User: Which surface does this 77-residue minibinder cover on its target, an ArsR family transcriptional regulator from Nitrobacteraceae?

Target: MPSRAPHLPHYVERTALQKLRAAPDLPATHLLPAGQKTLANMLQKGWIESSAGSMPRYRITPEGETALKAEIPMPRSTQTRTR

Starting binder: SKRAILREAERLKRLAIRAMKKYRVSQYEFDTTMDSFDSYHMFIVQFLKAGKMKEAEAALKLFESFVKEYIRMIAAQ

The predicted pose of the binder on its target:
Amino acid sequence: MPSRAPHLPHYVERTALQKLRAAPDLPATHLLPAGQKTLANMLQKGWIESSAGSMPRYRITPEGETALKAEIPMPRSTQTRTR
Amino acid sequence: SKRAILREAERLKRLAIRAMKKYRVSQYEFDTTMDSFDSYHMFIVQFLKAGKMKEAEAALKLFESFVKEYIRMIAAQ
Repeated sequence: MPSRAPHLPHYVERTALQKLRAAPDLPATHLLPAGQKTLANMLQKGWIESSAGSMPRYRITPEGETALKAEIPMPRSTQTRTR
Repeated sequence: SKRAILREAERLKRLAIRAMKKYRVSQYEFDTTMDSFDSYHMFIVQFLKAGKMKEAEAALKLFESFVKEYIRMIAAQ
């Protein structure tokens, strides 16, 4: 079982989304500690998008902003989750 | 030196793996964090191959900071 609901960002994903909110069009090296597979997964989830080319730059999407907010609504602990 | 940078990166990776096993992080967290470690290592290697020693050293310091902070965070749970 995942330690968090699958739609909630992991620590490294959240860090990357926060960086992209502050400055769009960042390269992958600036989004560390989010790793290469992590960025690919975030693209697949629709949380970020990338520019074309051999050296893509990333930006946050509205879905990524929603995911970032979802991390905050776990105020004390979650007791009403369904599986 | 290139060799010293690579040895330190591998040491940090092993240290972090030991900590993740000690504190029994979930498989999801382990895989995600391992991806982070592998990506730091990849960039360090790429910088060294390109002869960009200052960039490799800077990446190593960022990796070290991440590993130390991460271990502290999981130890506190």

Expert: It covers the target's loop at L32, P33 and G35, the flanking helical residues T29 and Q36 to T38, and a patch from H10 to V12. The binder's second helix supplies most contacts, with help from the third. Every structure and outcome here comes from computer modelling of the interface, with nothing measured.

User: What does the binder mutation D35P do to target engagement?

Expert: Predicted engagement is far weaker. In the parent, the best design so far, D35 sits against target G35 and K37 and hydrogen-bonds to the backbone of Q36, K37 and T38, plus the T38 side chain. The candidate has no reliable docked position, plausibly because proline cannot make those bonds and also strains helices.

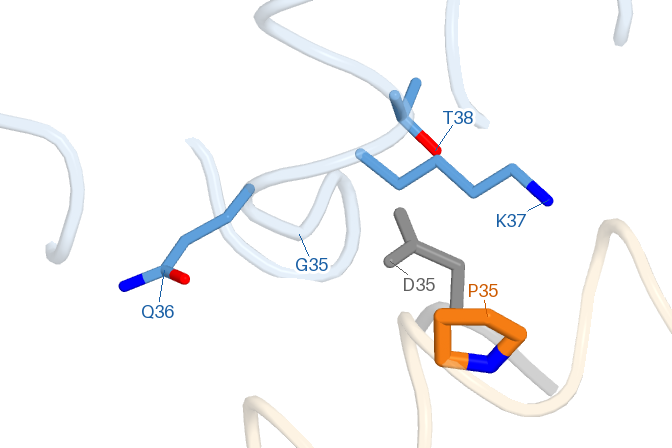
Binder D35P beside target G35, Q36, K37 and T38, with the old side chain gray, the new one orange and the target blue. The close-ups each come from a single predicted structure, whose polar contacts are dashed; the discussion ignores those that don't recur across predictions.

User: Do F43R, F66H and E69D together help, hurt or make no difference?

Expert: They hurt badly in the prediction, leaving placement uncertain. The parent's F43 rests on target T29 and L32, its F66 on Y11, V12 and P33, and its E69 grazes Y11. Polar replacements probably suit these largely nonpolar contacts poorly, though no mutation is isolated.

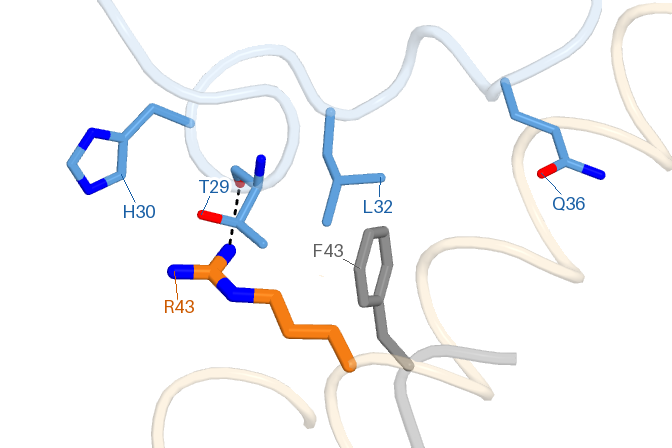
Binder F43R near target T29, H30, L32 and Q36.

User: Is binding increased, decreased or unchanged with D35L, F43I and E69A?

Expert: Predicted binding is greatly decreased, with no convincing complex. Leucine cannot reproduce the hydrogen bonds of binder D35, which may be explanation enough, but losing the binder's F43 ring or trimming E69 could contribute.

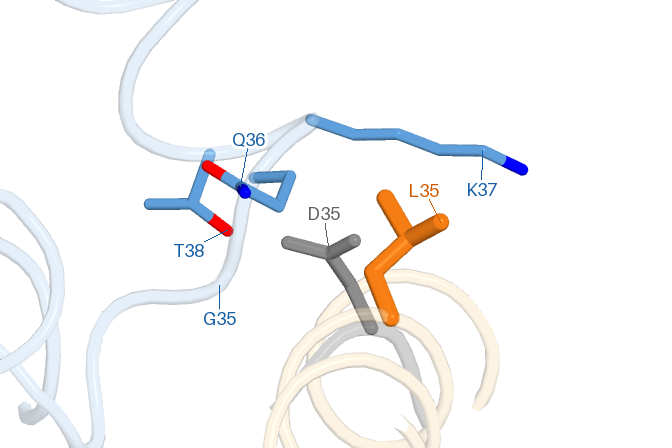
Binder D35L, overlaid on the parent's pose, with target G35, Q36, K37 and T38.

User: What should I expect from D35K alone?

Expert: Expect much weaker engagement, and no settled pose. Binder D35 meets backbone groups where a target helix begins, a place that generally favors negative charge. Lysine reverses the charge and may also repel target K37.

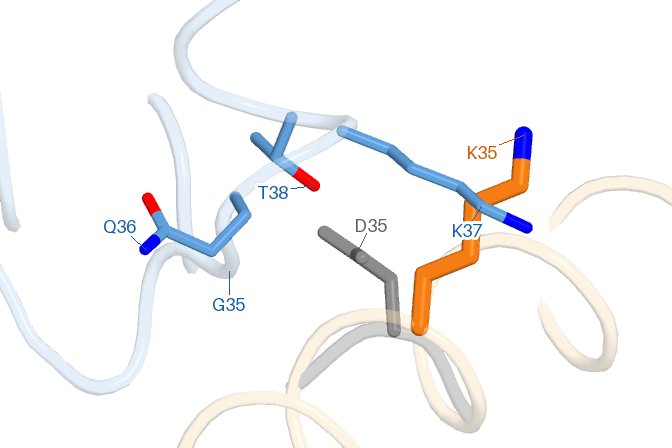
Binder D35K, overlaid on the parent's pose, with target G35, Q36, K37 and T38.

User: How do you rate T32S, D35K and F43N?

Expert: They are predicted to hurt severely, and docking is unresolved. The mutations alter the binder's contacts with target H10, G35 to T38, and T29 and L32. Since D35K is so damaging alone, this says little about the other two.

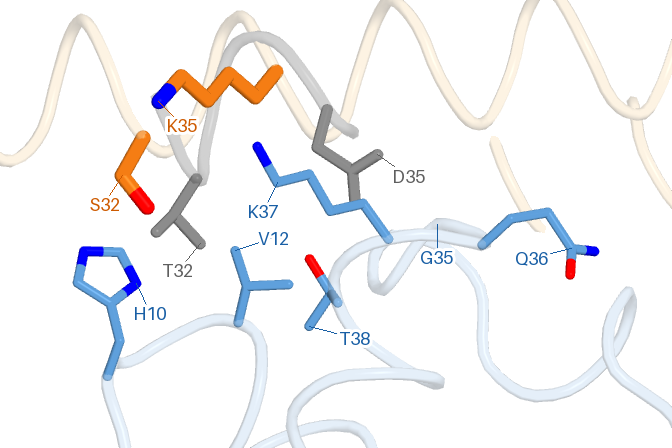
Binder D35K and T32S with target H10, V12 and G35 to T38.

User: Classify the effect of S36L with F66I.

Expert: Modelled binding is sharply decreased, without a dependable pose. The parent's S36 lies against target P33 and hydrogen-bonds to its backbone, while binder F66 covers the same proline. Leucine removes the hydroxyl and may crowd the loop, and isoleucine may cover less than the ring does. Either could be responsible.

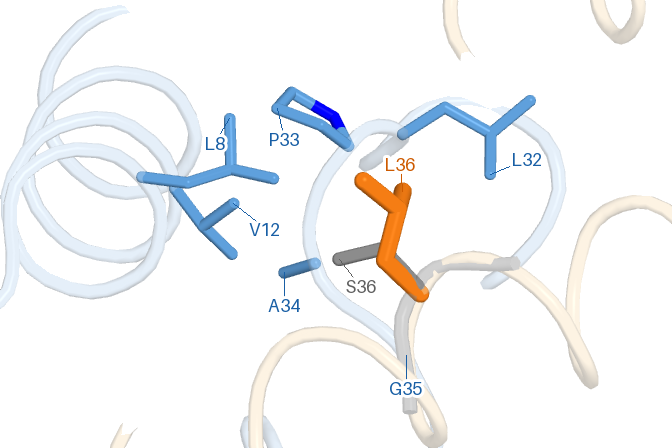
Binder S36L among target L8, V12 and L32 to G35.

User: Predict the consequence of T32Y with Y40M.

Expert: Much stronger engagement is predicted. Where binder T32 meets only target H10, Y32 lies against H10, E13 and T38 and hydrogen-bonds to E13 and K45. Binder M40 keeps the contact with target L32 but loses P33. The binder also shifts, and its E29 gains a hydrogen bond to target H10. Tyrosine's reach is an appealing explanation, although the mutations come as a pair. Both carry forward in the new parent.

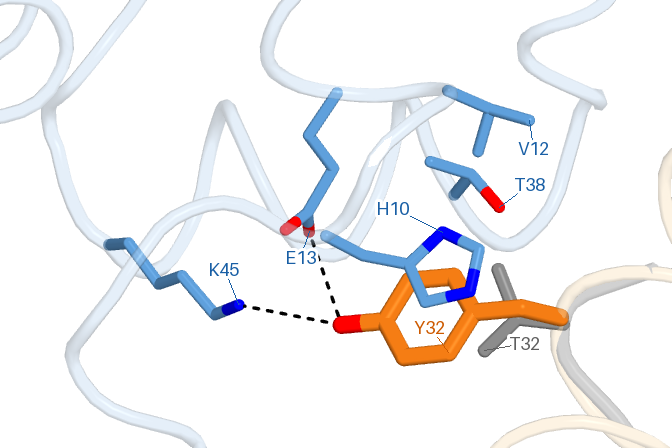
Binder T32Y with target H10, V12, E13, T38 and K45.

User: Is F37L helpful, harmful or neutral?

Expert: Helpful, by the prediction. Neither side chain at this position in the second helix touches the target consistently, but binder M40 now reaches target P33. The effect may be indirect, through how the helix settles. The parent now includes L37.

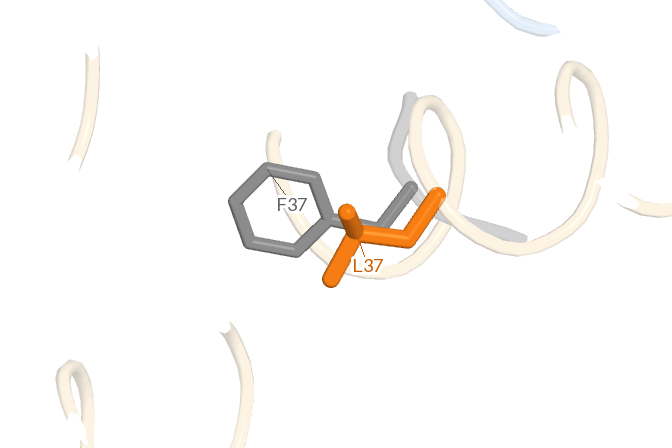
Binder F37L, with no target residue close enough to draw.

User: Which way does Y32N move binding?

Expert: Computed binding falls steeply, and no trustworthy pose remains. The parent's Y32 spans target H10, E13 and T38 and hydrogen-bonds to E13. Asparagine is probably too short for that bond and lacks the ring's broad surface. This single mutation supports a role for the tyrosine itself.

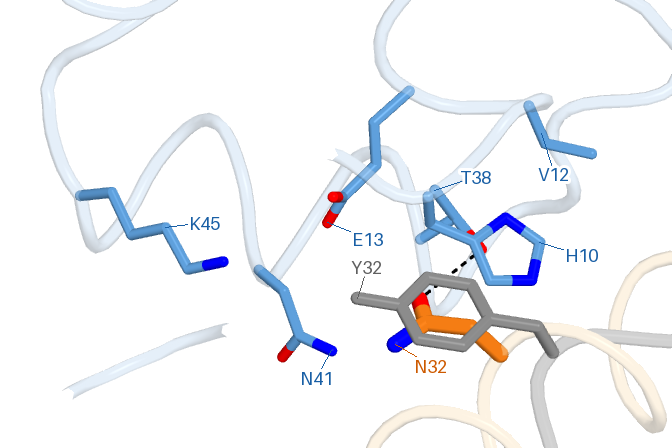
Binder Y32N with target H10, V12, E13, T38, N41 and K45.

User: What follows for engagement from M40Y, F47Y and A59L?

Expert: It is predicted to be stronger. Binder Y40 covers target L32 and P33, as M40 does. Binder Y47 and L59 brush target T29 and L32 respectively, where their predecessors have no lasting contact, and binder F43 trades target L32 for Q36. The fit along this edge may be fuller, but no single mutation can take the credit. All three enter the parent.

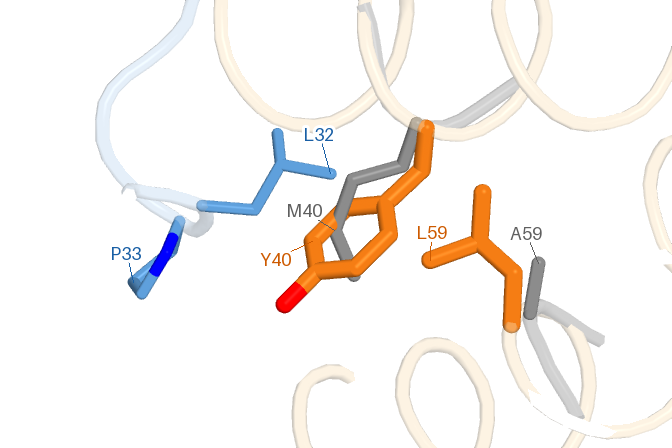
Binder M40Y and A59L beside target L32 and P33.

User: Does E64D help or hurt?

Expert: It is about neutral in the prediction. This position in the binder's third helix has no persistent target contact with either residue, and the charge is conserved. The parent keeps E64.

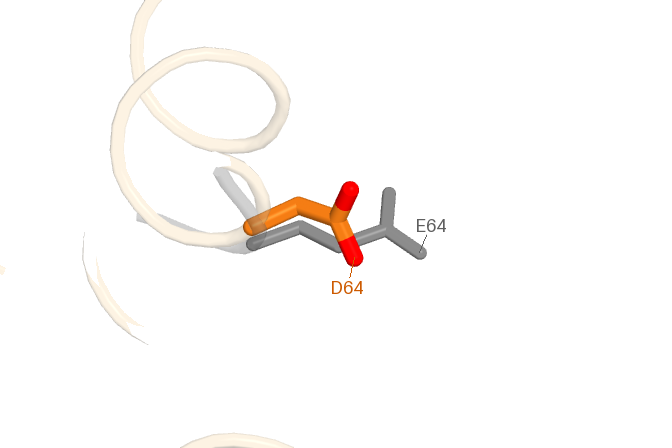
Binder E64D, with no target residue near enough to show.

User: How would you classify E29H, S36L and Y40K?

Expert: Predicted binding is greatly decreased, and the binder cannot be placed with confidence. In the parent, E29 hydrogen-bonds to target H10, S36 bonds to the target's P33 backbone, and Y40 covers target L32 and P33. This is another poor candidate containing S36L, but a charge against nonpolar residues or a lost bond to H10 could also explain it.

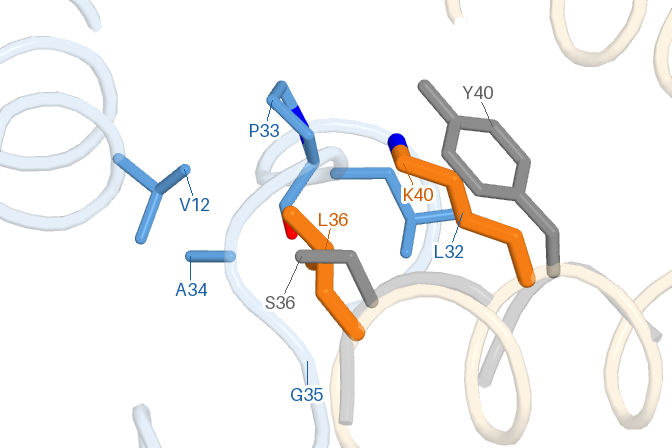
Binder S36L and Y40K, overlaid on the parent's pose, with target V12 and L32 to G35.

User: What is the forecast for D35E, S39Y and M73V?

Expert: Far weaker engagement is expected, with no clear docking arrangement. The parent's D35 and S39 both sit against target G35 and bond to the backbone just beyond it, while its M73 has no regular contact. Longer side chains may not fit so close an approach, even with glutamate preserving the charge, though the effects cannot be separated.

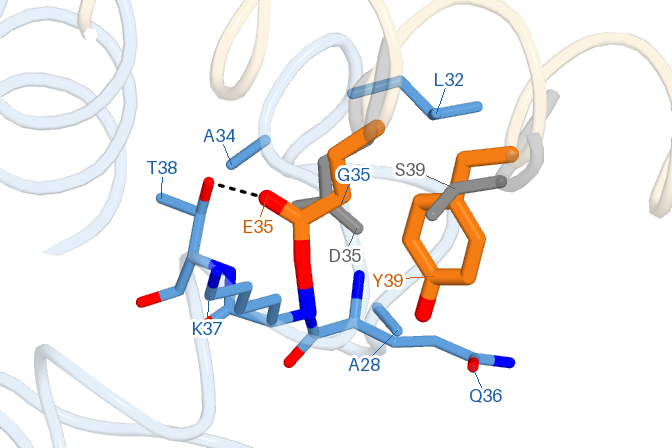
Binder D35E and S39Y with target A28, L32 and A34 to T38.

User: How does E10D rate?

Expert: Roughly neutral, as modelled. The position lies in the binder's first helix, and neither acidic residue holds a contact with the target. The parent stays as it is.

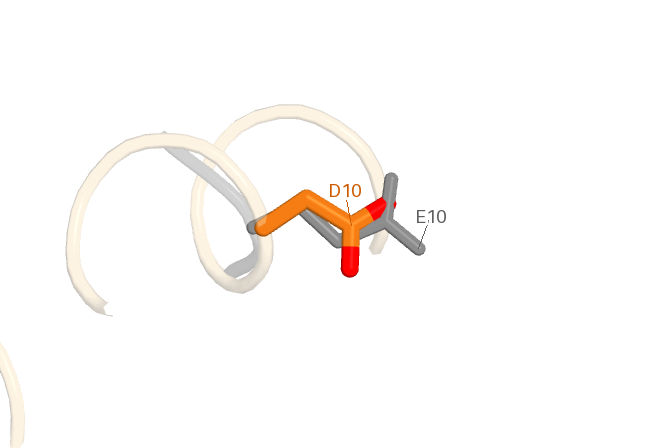
Binder E10D, with no target residue within drawing range.

User: Do Y32T and L37F raise binding, lower it or leave it unchanged?

Expert: They lower predicted binding. Binder Y32 touches target H10, V12, E13 and T38 and bonds to E13, whereas T32 meets only P9. Binder Y28 and E29 leave target H10 for P9 and L8 respectively, and binder Y70 also picks up L8. These contacts apparently do not compensate. Binder position 37 still lacks a steady contact, but given the F37L result, reversing it may share the blame.

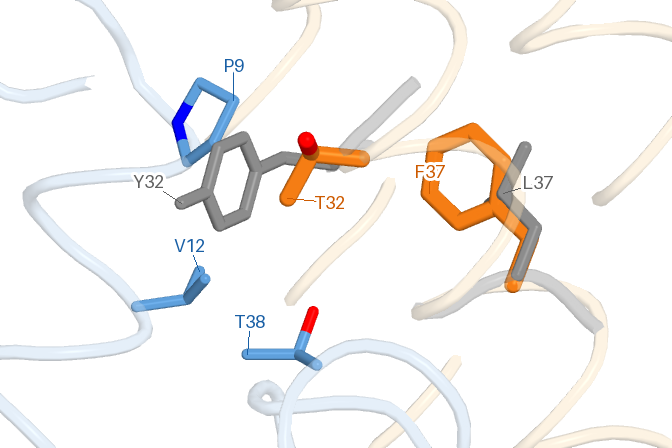
Binder Y32T and L37F, with the parent overlaid on the new pose, near target P9, V12 and T38.

User: How does engagement respond to S39N?

Expert: It is predicted to weaken. Like serine, binder N39 touches target G35 and hydrogen-bonds to the Q36 backbone, and it adds packing against Q36. Binder D35 gains a bond to the target's G35 backbone, while binder F43 moves from target Q36 to L32. These contacts do not readily explain the decline.

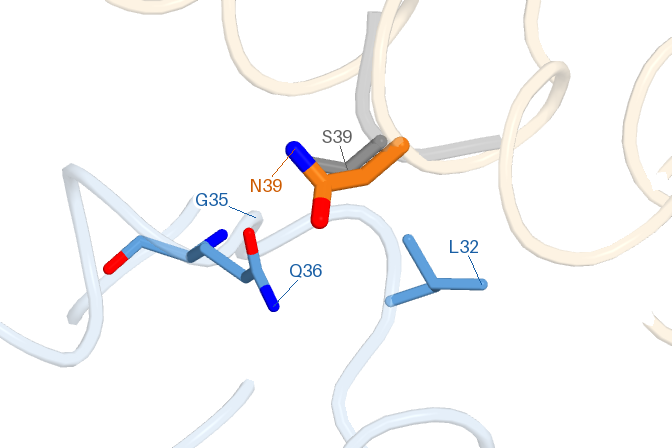
Binder S39N beside target L32, G35 and Q36.

User: Rate Y28S, S39N and Y47Q together.

Expert: They hurt predicted binding. Binder S28 loses the tyrosine's contact with target H10, and Q47 loses the light touch on target T29. Binder N39, D35 and F43 change as with S39N alone, while binder M42 leaves target Q36 and F66 gains target Y11. Because S39N is already unfavorable, the cost of removing either tyrosine is unclear.

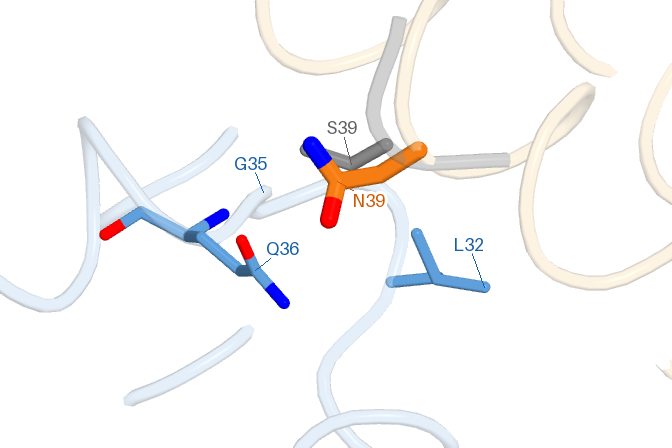
Binder S39N in this combined candidate, with target L32, G35 and Q36.

User: Which candidate ranks highest overall, and what does this target want from a binder?

Expert: The best is the parent formed by M40Y, F47Y and A59L: SKRAILREAERLKRLAIRAMKKYRVSQYEFDYTMDSLDSYHMFIVQYLKAGKMKEAEALLKLFESFVKEYIRMIAAQ

It differs from the start by T32Y, F37L, F47Y and A59L, with position 40 back at tyrosine. Its predicted binding is far better than the start's, and its interface is confidently modelled.

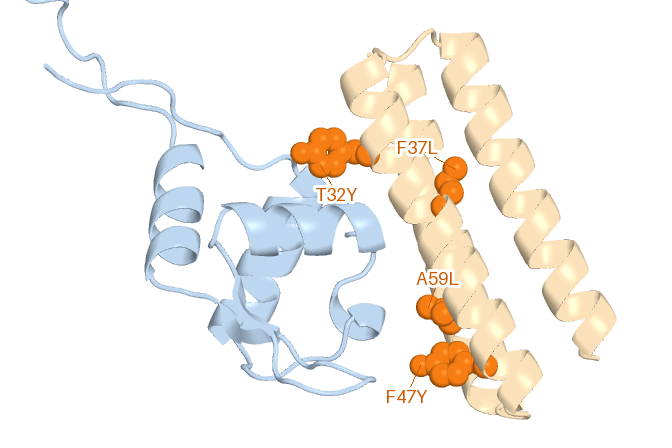
The whole final complex, with the target pale blue, the binder pale orange and side chains that differ from the start as orange spheres.

The predictions favor aspartate at binder position 35, hydrogen-bonding to the start of the target helix at K37 and T38, and tyrosine at 32, spanning target H10, V12, E13 and T38 with a bond to E13. Beside the target's loop they favor small hydroxyl side chains: serine outranks asparagine at binder position 39, while the case for S36 rests on combined mutations.

Around this core, binder Y40 and F66 cover target P33, Y40 also meets L32, and F43 lies on target A28, T29 and Q36. Binder Y28 and E29 hold target H10. Leucine is preferred to phenylalanine at binder position 37 despite having no steady contact, and Y47 and L59 are supported only as a set with Y40.

The predictions argue against proline or lysine at binder position 35 and a short side chain at 32. Less directly, they also discourage other replacements for D35, bulk at 36 or 39, and charged or small polar residues in place of the aromatic rings around the target's loop.